# Designing a minibinder for an actinomycete sensory transduction regulator

The surface to be covered on this sensory transduction regulator from Actinomycetes is an exposed strand with a helix beside it and charged loops at either end.

Target sequence: MSQPPTPQDPAAQPPSAPSPMERQGALTRDLATVLLSSLDLTEQWRHVGAAFLPHGEEWAGRLVITDRDGTSRGGDSVFAADSQITLLLDALQHCTAEQRQAFVSLRLDATRPPEDPDRIALGADLVYDHDPGDFDGLGGIDADYACALVGRVGADRVPDWVRELAAGE

Starting 64-residue minibinder: MKKKFKSSIKWFFDLRIKKGKLELESIIGAVIIERYIDENGKKYAIIKIIDFTKKESKIIEIEL

The binder's first strand pairs, backbone to backbone, with the target from D118 to Y128. Binder W11, F13, L22 and L24 rest against the target's helical surface between M21 and L36. All structures and binding effects here come from computation, not measurement. Each mutant is made from, and compared with, the best binder so far, called the template.

## I9Q/I59T

Is predicted binding worse or better with I9Q/I59T? Worse. In the first strand, I9 lies against target Y128. Glutamine adds hydrogen bonds to target Q24 and Y128, but binder W11 and S7 lose theirs to those residues, suggesting competition. Position 59, in the fourth strand, has no lasting target contact either way.

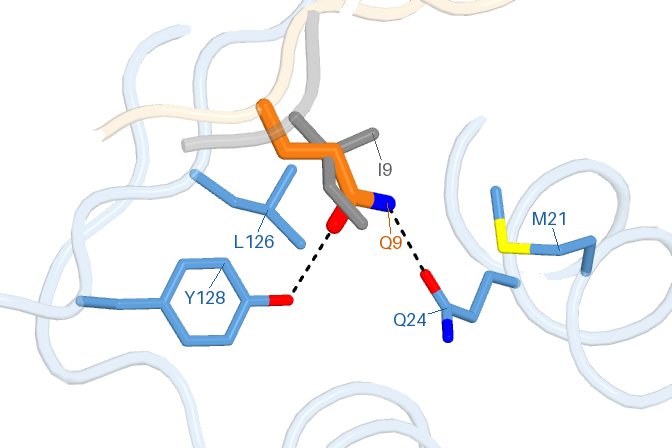
I9Q near target M21, Q24, L126 and Y128, with the old side chain gray, the new orange and target residues blue. The close-ups each come from a single predicted structure, whose polar contacts are dashed; the description keeps to bonds found in a majority of the models.

## W11F

Would W11F disrupt binding? Yes, it is predicted to. Both rings at this first-strand position cover target M21, Q24 and G25, and phenylalanine also reaches L126. However, it lacks tryptophan's ring NH, and the lost hydrogen bond to target Q24 is a likely cost.

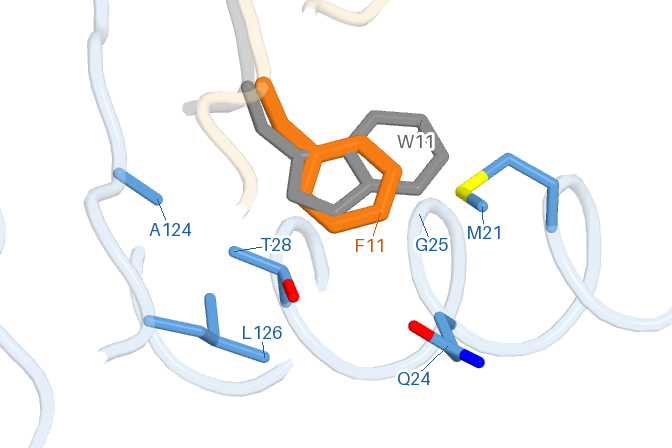
W11F beside target M21, Q24, G25 and L126.

## L15F

Is the L15F mutant expected to bind more tightly than the template? Yes, and it becomes the template. Leucine, further along the first strand, touches target I120 and L122. Phenylalanine keeps the backbone pairing and touches L122 and A32, so its larger ring probably better spans the gap between the target's strand and helix.

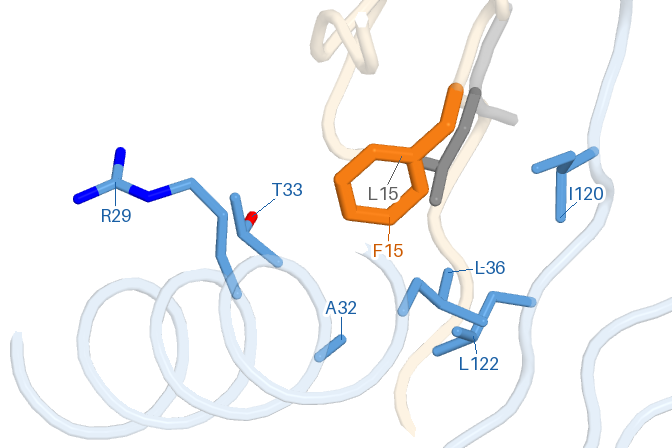
L15F among target A32, L36, I120 and L122.

## W11F/E61K

Does predicted binding get worse or better with W11F/E61K? Worse. The hydrogen bond to target Q24 disappears again, as do position 11's contact with target T28 and binder F15's with target A32. Fourth-strand position 61 stays outside the interface, making W11F the likelier cause.

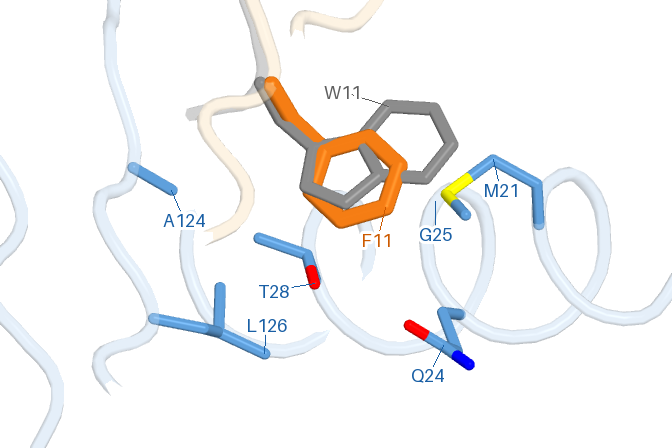
W11F beside target Q24, T28, A124 and L126.

## K6L/I9V

Would K6L/I9V disrupt binding? No, it enhances predicted binding, and both first-strand changes are kept. Position 6 moves from target H130 to Y128, which the smaller valine at 9 still touches. Binder R35 replaces K4 in a salt bridge to target D129. Nonpolar cover for the tyrosine ring may help, though neither change is tested alone.

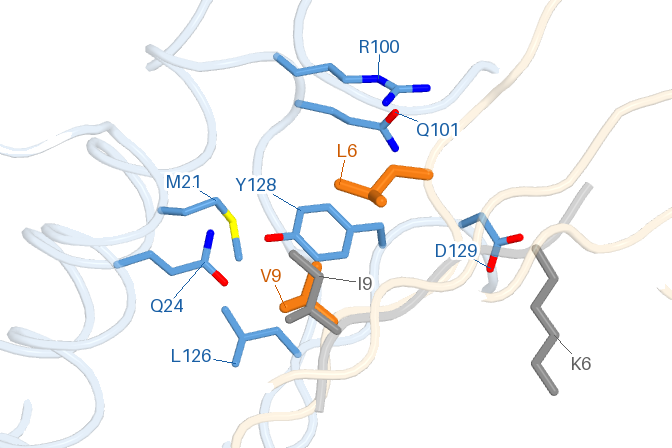
K6L/I9V around target L126, Y128 and D129.

## R16W

Does R16W tighten binding? No, predicted binding is far weaker. Arginine, late in the first strand, forms a salt bridge with target D116 and touches D118. Uncharged tryptophan holds neither, the binder shifts, and its L24 leaves target R29. The charge pair may anchor this end.

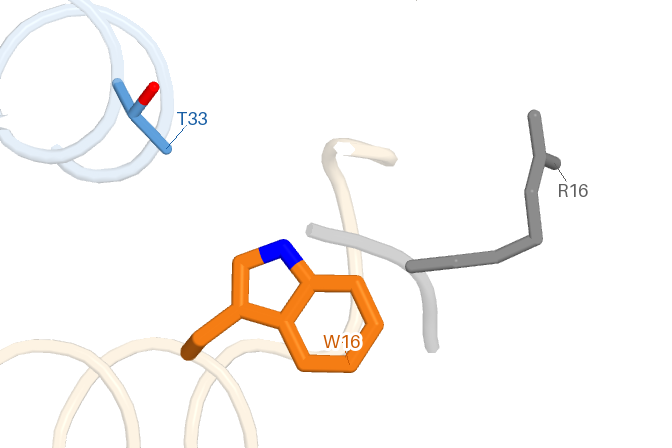
R16W near target T33, with the old binder laid onto the new pose.

## F5M/R35F

Is computed binding worse or better with F5M/R35F? Worse. Phenylalanine at second-strand position 35 cannot keep the salt bridge to target D129, and first-strand position 5 moves from D129 to R100. Binder S7 also loses its hydrogen bonds to target Y128 and D129, a loosening that apparently outweighs gains elsewhere.

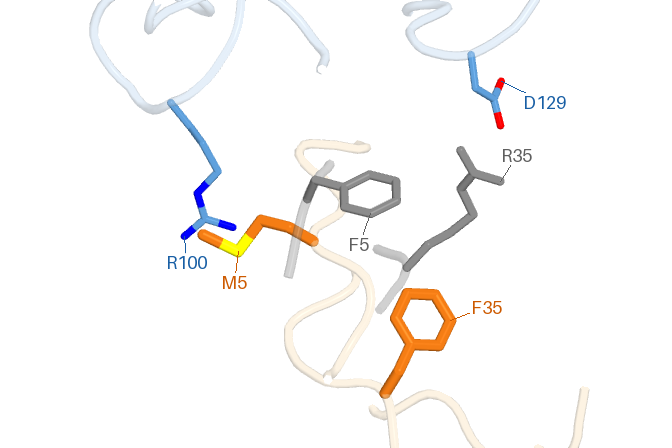
F5M/R35F beside target R100 and D129.

## R16V

Would R16V disrupt binding? Yes, severely, in the prediction. The salt bridge to target D116 is gone, and the binder sits differently, with valine only grazing target V34 and L88. Small and large neutral replacements both fare badly, suggesting that arginine's charge and reach matter.

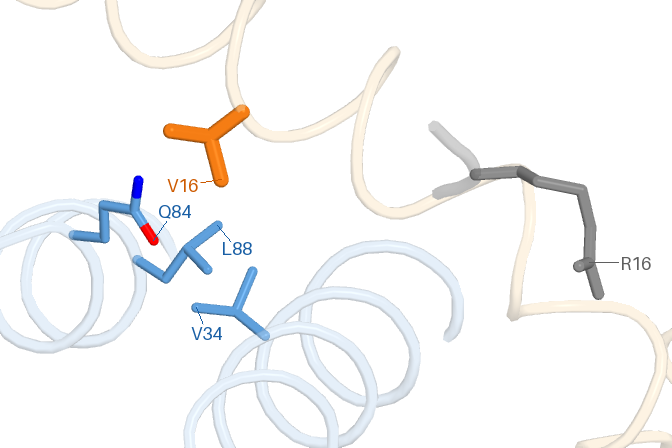
R16V near target V34, Q84 and L88, with the old binder laid onto the new pose.

## S7R/E34W

Does the S7R/E34W mutant bind more tightly? No, predicted binding is essentially unchanged, and the template stays. Arginine at 7 keeps the backbone pairing with target Y128 but touches D129 without serine's hydrogen bond. Second-strand position 34 loses its salt bridge to target R100. A new contact between binder F15 and target T33 may compensate.

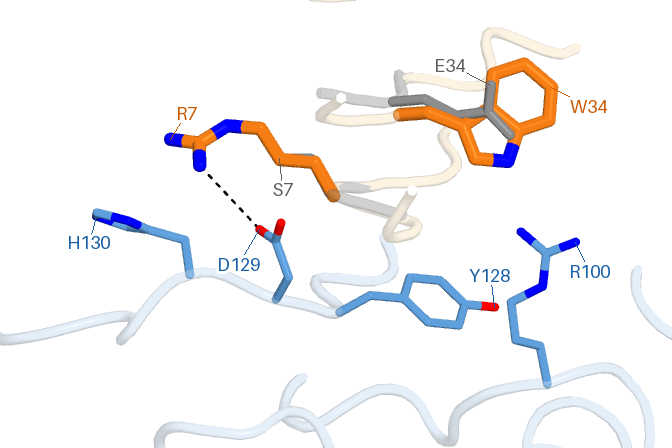
S7R/E34W near target R100, Y128 and D129.

## K10M/I17N

Is modelled binding worse or better with K10M/I17N? Worse. Of these first-strand changes, methionine preserves the contact with target D125, while polar asparagine keeps its backbone pairing but loses isoleucine's contact with target I120. That lost nonpolar cover may matter, though binder S7 also loses hydrogen bonds and binder F15 leaves target L122.

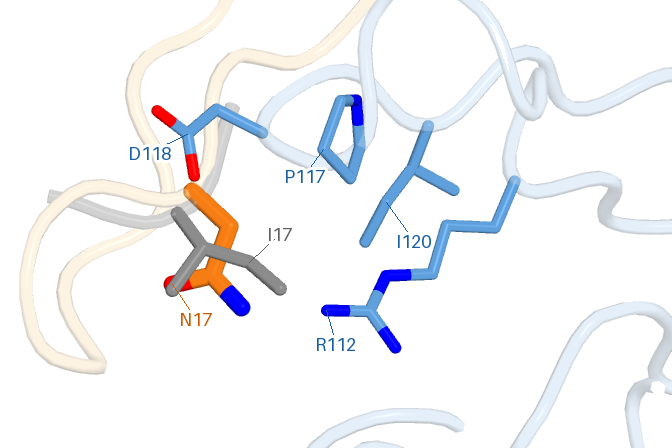
I17N among target R112, P117, D118 and I120.

## K4E

Would K4E disrupt binding? No, predicted binding looks undisturbed, though the change is not kept. This loop position loses a backbone hydrogen bond to target R100, while binder S7 gains one with target D129. The charge here seems to matter little.

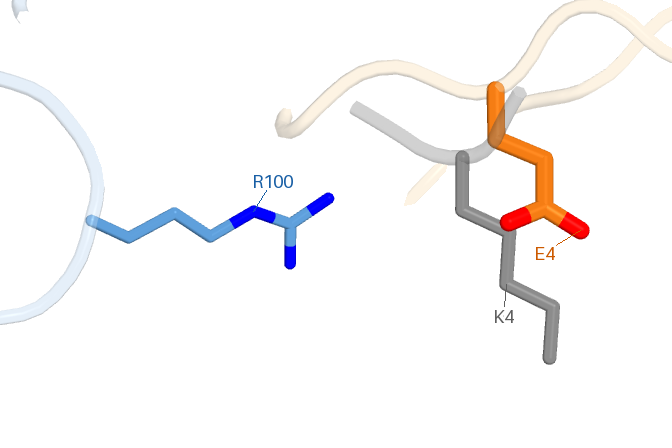
K4E near target R100.

## V9R

Does V9R bind more tightly than the template? No, it is predicted to be much weaker. Like glutamine earlier, arginine adds hydrogen bonds to target Q24 and Y128 while other contacts suffer: binder L6 leaves target Y128, and binder S7 and R35 lose their bonds to target D129. A long polar side chain probably crowds this site.

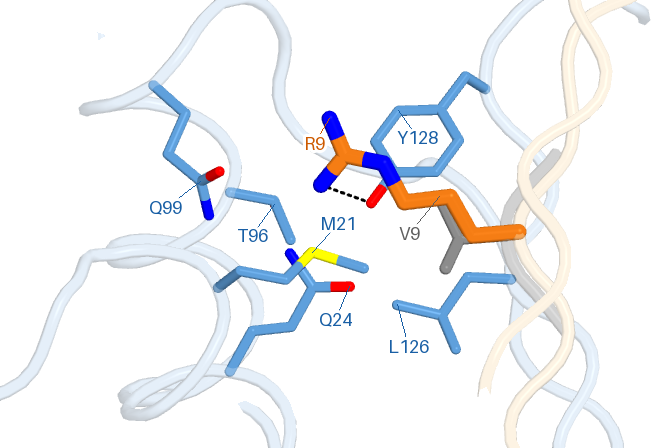
V9R among target M21, Q24, L126 and Y128.

## E34Y/R35K

Is predicted binding worse or better with E34Y/R35K? Better, and this mutant becomes the template. Tyrosine gives up the salt bridge to target R100, while lysine keeps the one to D129. Binder L6 gains contacts with target T96 and Q101, including a backbone hydrogen bond, although binder V9 leaves target Y128 and W11 leaves target T28. The benefit may be indirect, and neither change can claim it alone.

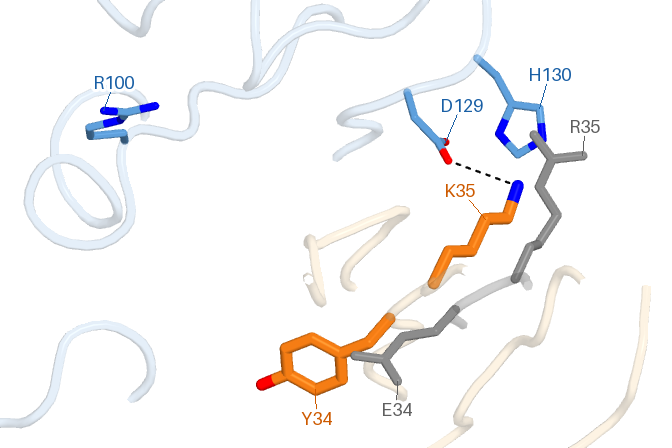
E34Y/R35K near target R100, D129 and H130.

## D14I/I32P

Would D14I/I32P disrupt binding? Yes, a large loss is predicted. Isoleucine in the first strand touches target R119 and A121 but forfeits aspartate's salt bridge to R119. Proline loses position 32's contact with target M21 and, lacking a backbone NH, may distort the second strand. Binder L6 also releases target T96 and Q101. Either change could be responsible.

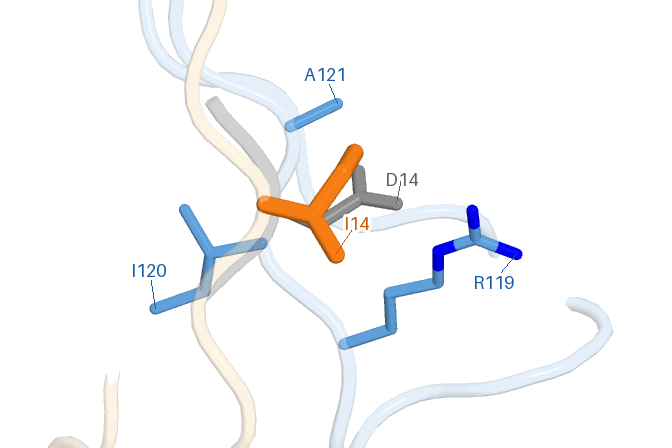
D14I beside target R119, I120 and A121.

## K4N/L6M

Does the K4N/L6M mutant bind more tightly? No, computed binding is weaker. Position 4 only brushes the target in either form. Methionine at 6 retains target Y128 but loses T96 and Q101, suggesting that branched leucine fits this corner better.

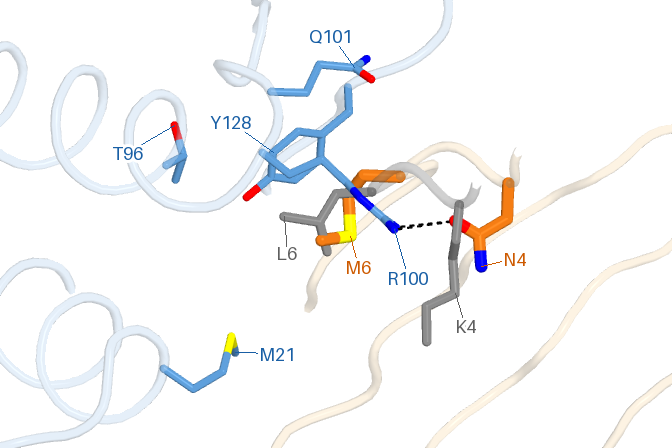
K4N/L6M near target T96, R100, Q101 and Y128.

## F15Y/K35R

Is predicted binding worse or better with F15Y/K35R? Far worse. The mutant cannot be placed reliably on the target, so there are no new contacts to explain why. Tyrosine may force a hydroxyl into F15's nonpolar site by target A32 and L122. Arginine at 35 bridges to target D129 in earlier templates and seems less suspect, but the changes are not separated.

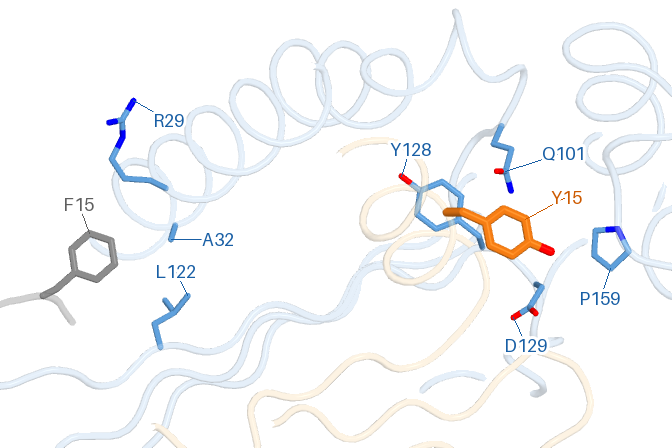
F15Y laid onto the earlier design's pose, with target residues including R29, A32 and L122.

## The resulting design

The best design carries K6L/I9V/L15F/E34Y/R35K and is predicted to bind far better than the start, with a confidently modelled interface.

Final sequence: MKKKFLSSVKWFFDFRIKKGKLELESIIGAVIIYKYIDENGKKYAIIKIIDFTKKESKIIEIEL

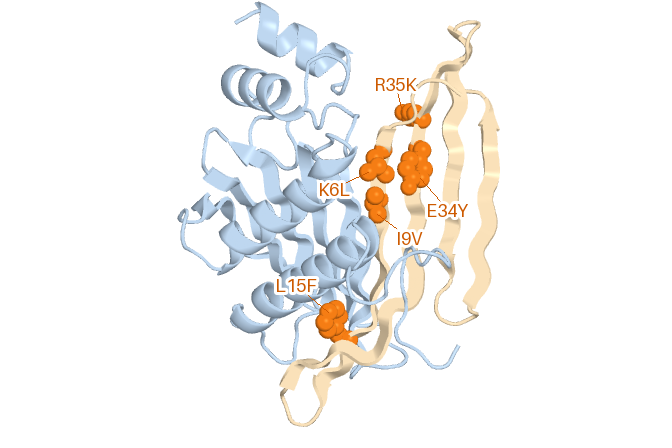
The final complex, with the target pale blue, the binder pale orange and side chains that differ from the start as orange spheres.

What does this target want from a binder? The predictions favor a strand paired along target D118 to D129 and lined with hydrophobic side chains. On the binder, that means leucine at 6, a compact nonpolar residue at 9, tryptophan at 11 for its hydrogen bond to target Q24, phenylalanine at 15 and probably isoleucine at 17. Binder F13, L22 and L24 also cover the helix, though they are never varied.

The favored charges are binder R16 facing target D116 and, on less direct evidence, an acid at 14 facing target R119 and a base at 35 facing target D129. Salt bridges from binder positions 4 and 34 appear dispensable. The predictions argue against long polar residues at 9, phenylalanine at 11 and hydrophobic replacements at 16, and more tentatively against tyrosine at 15 and proline at 32.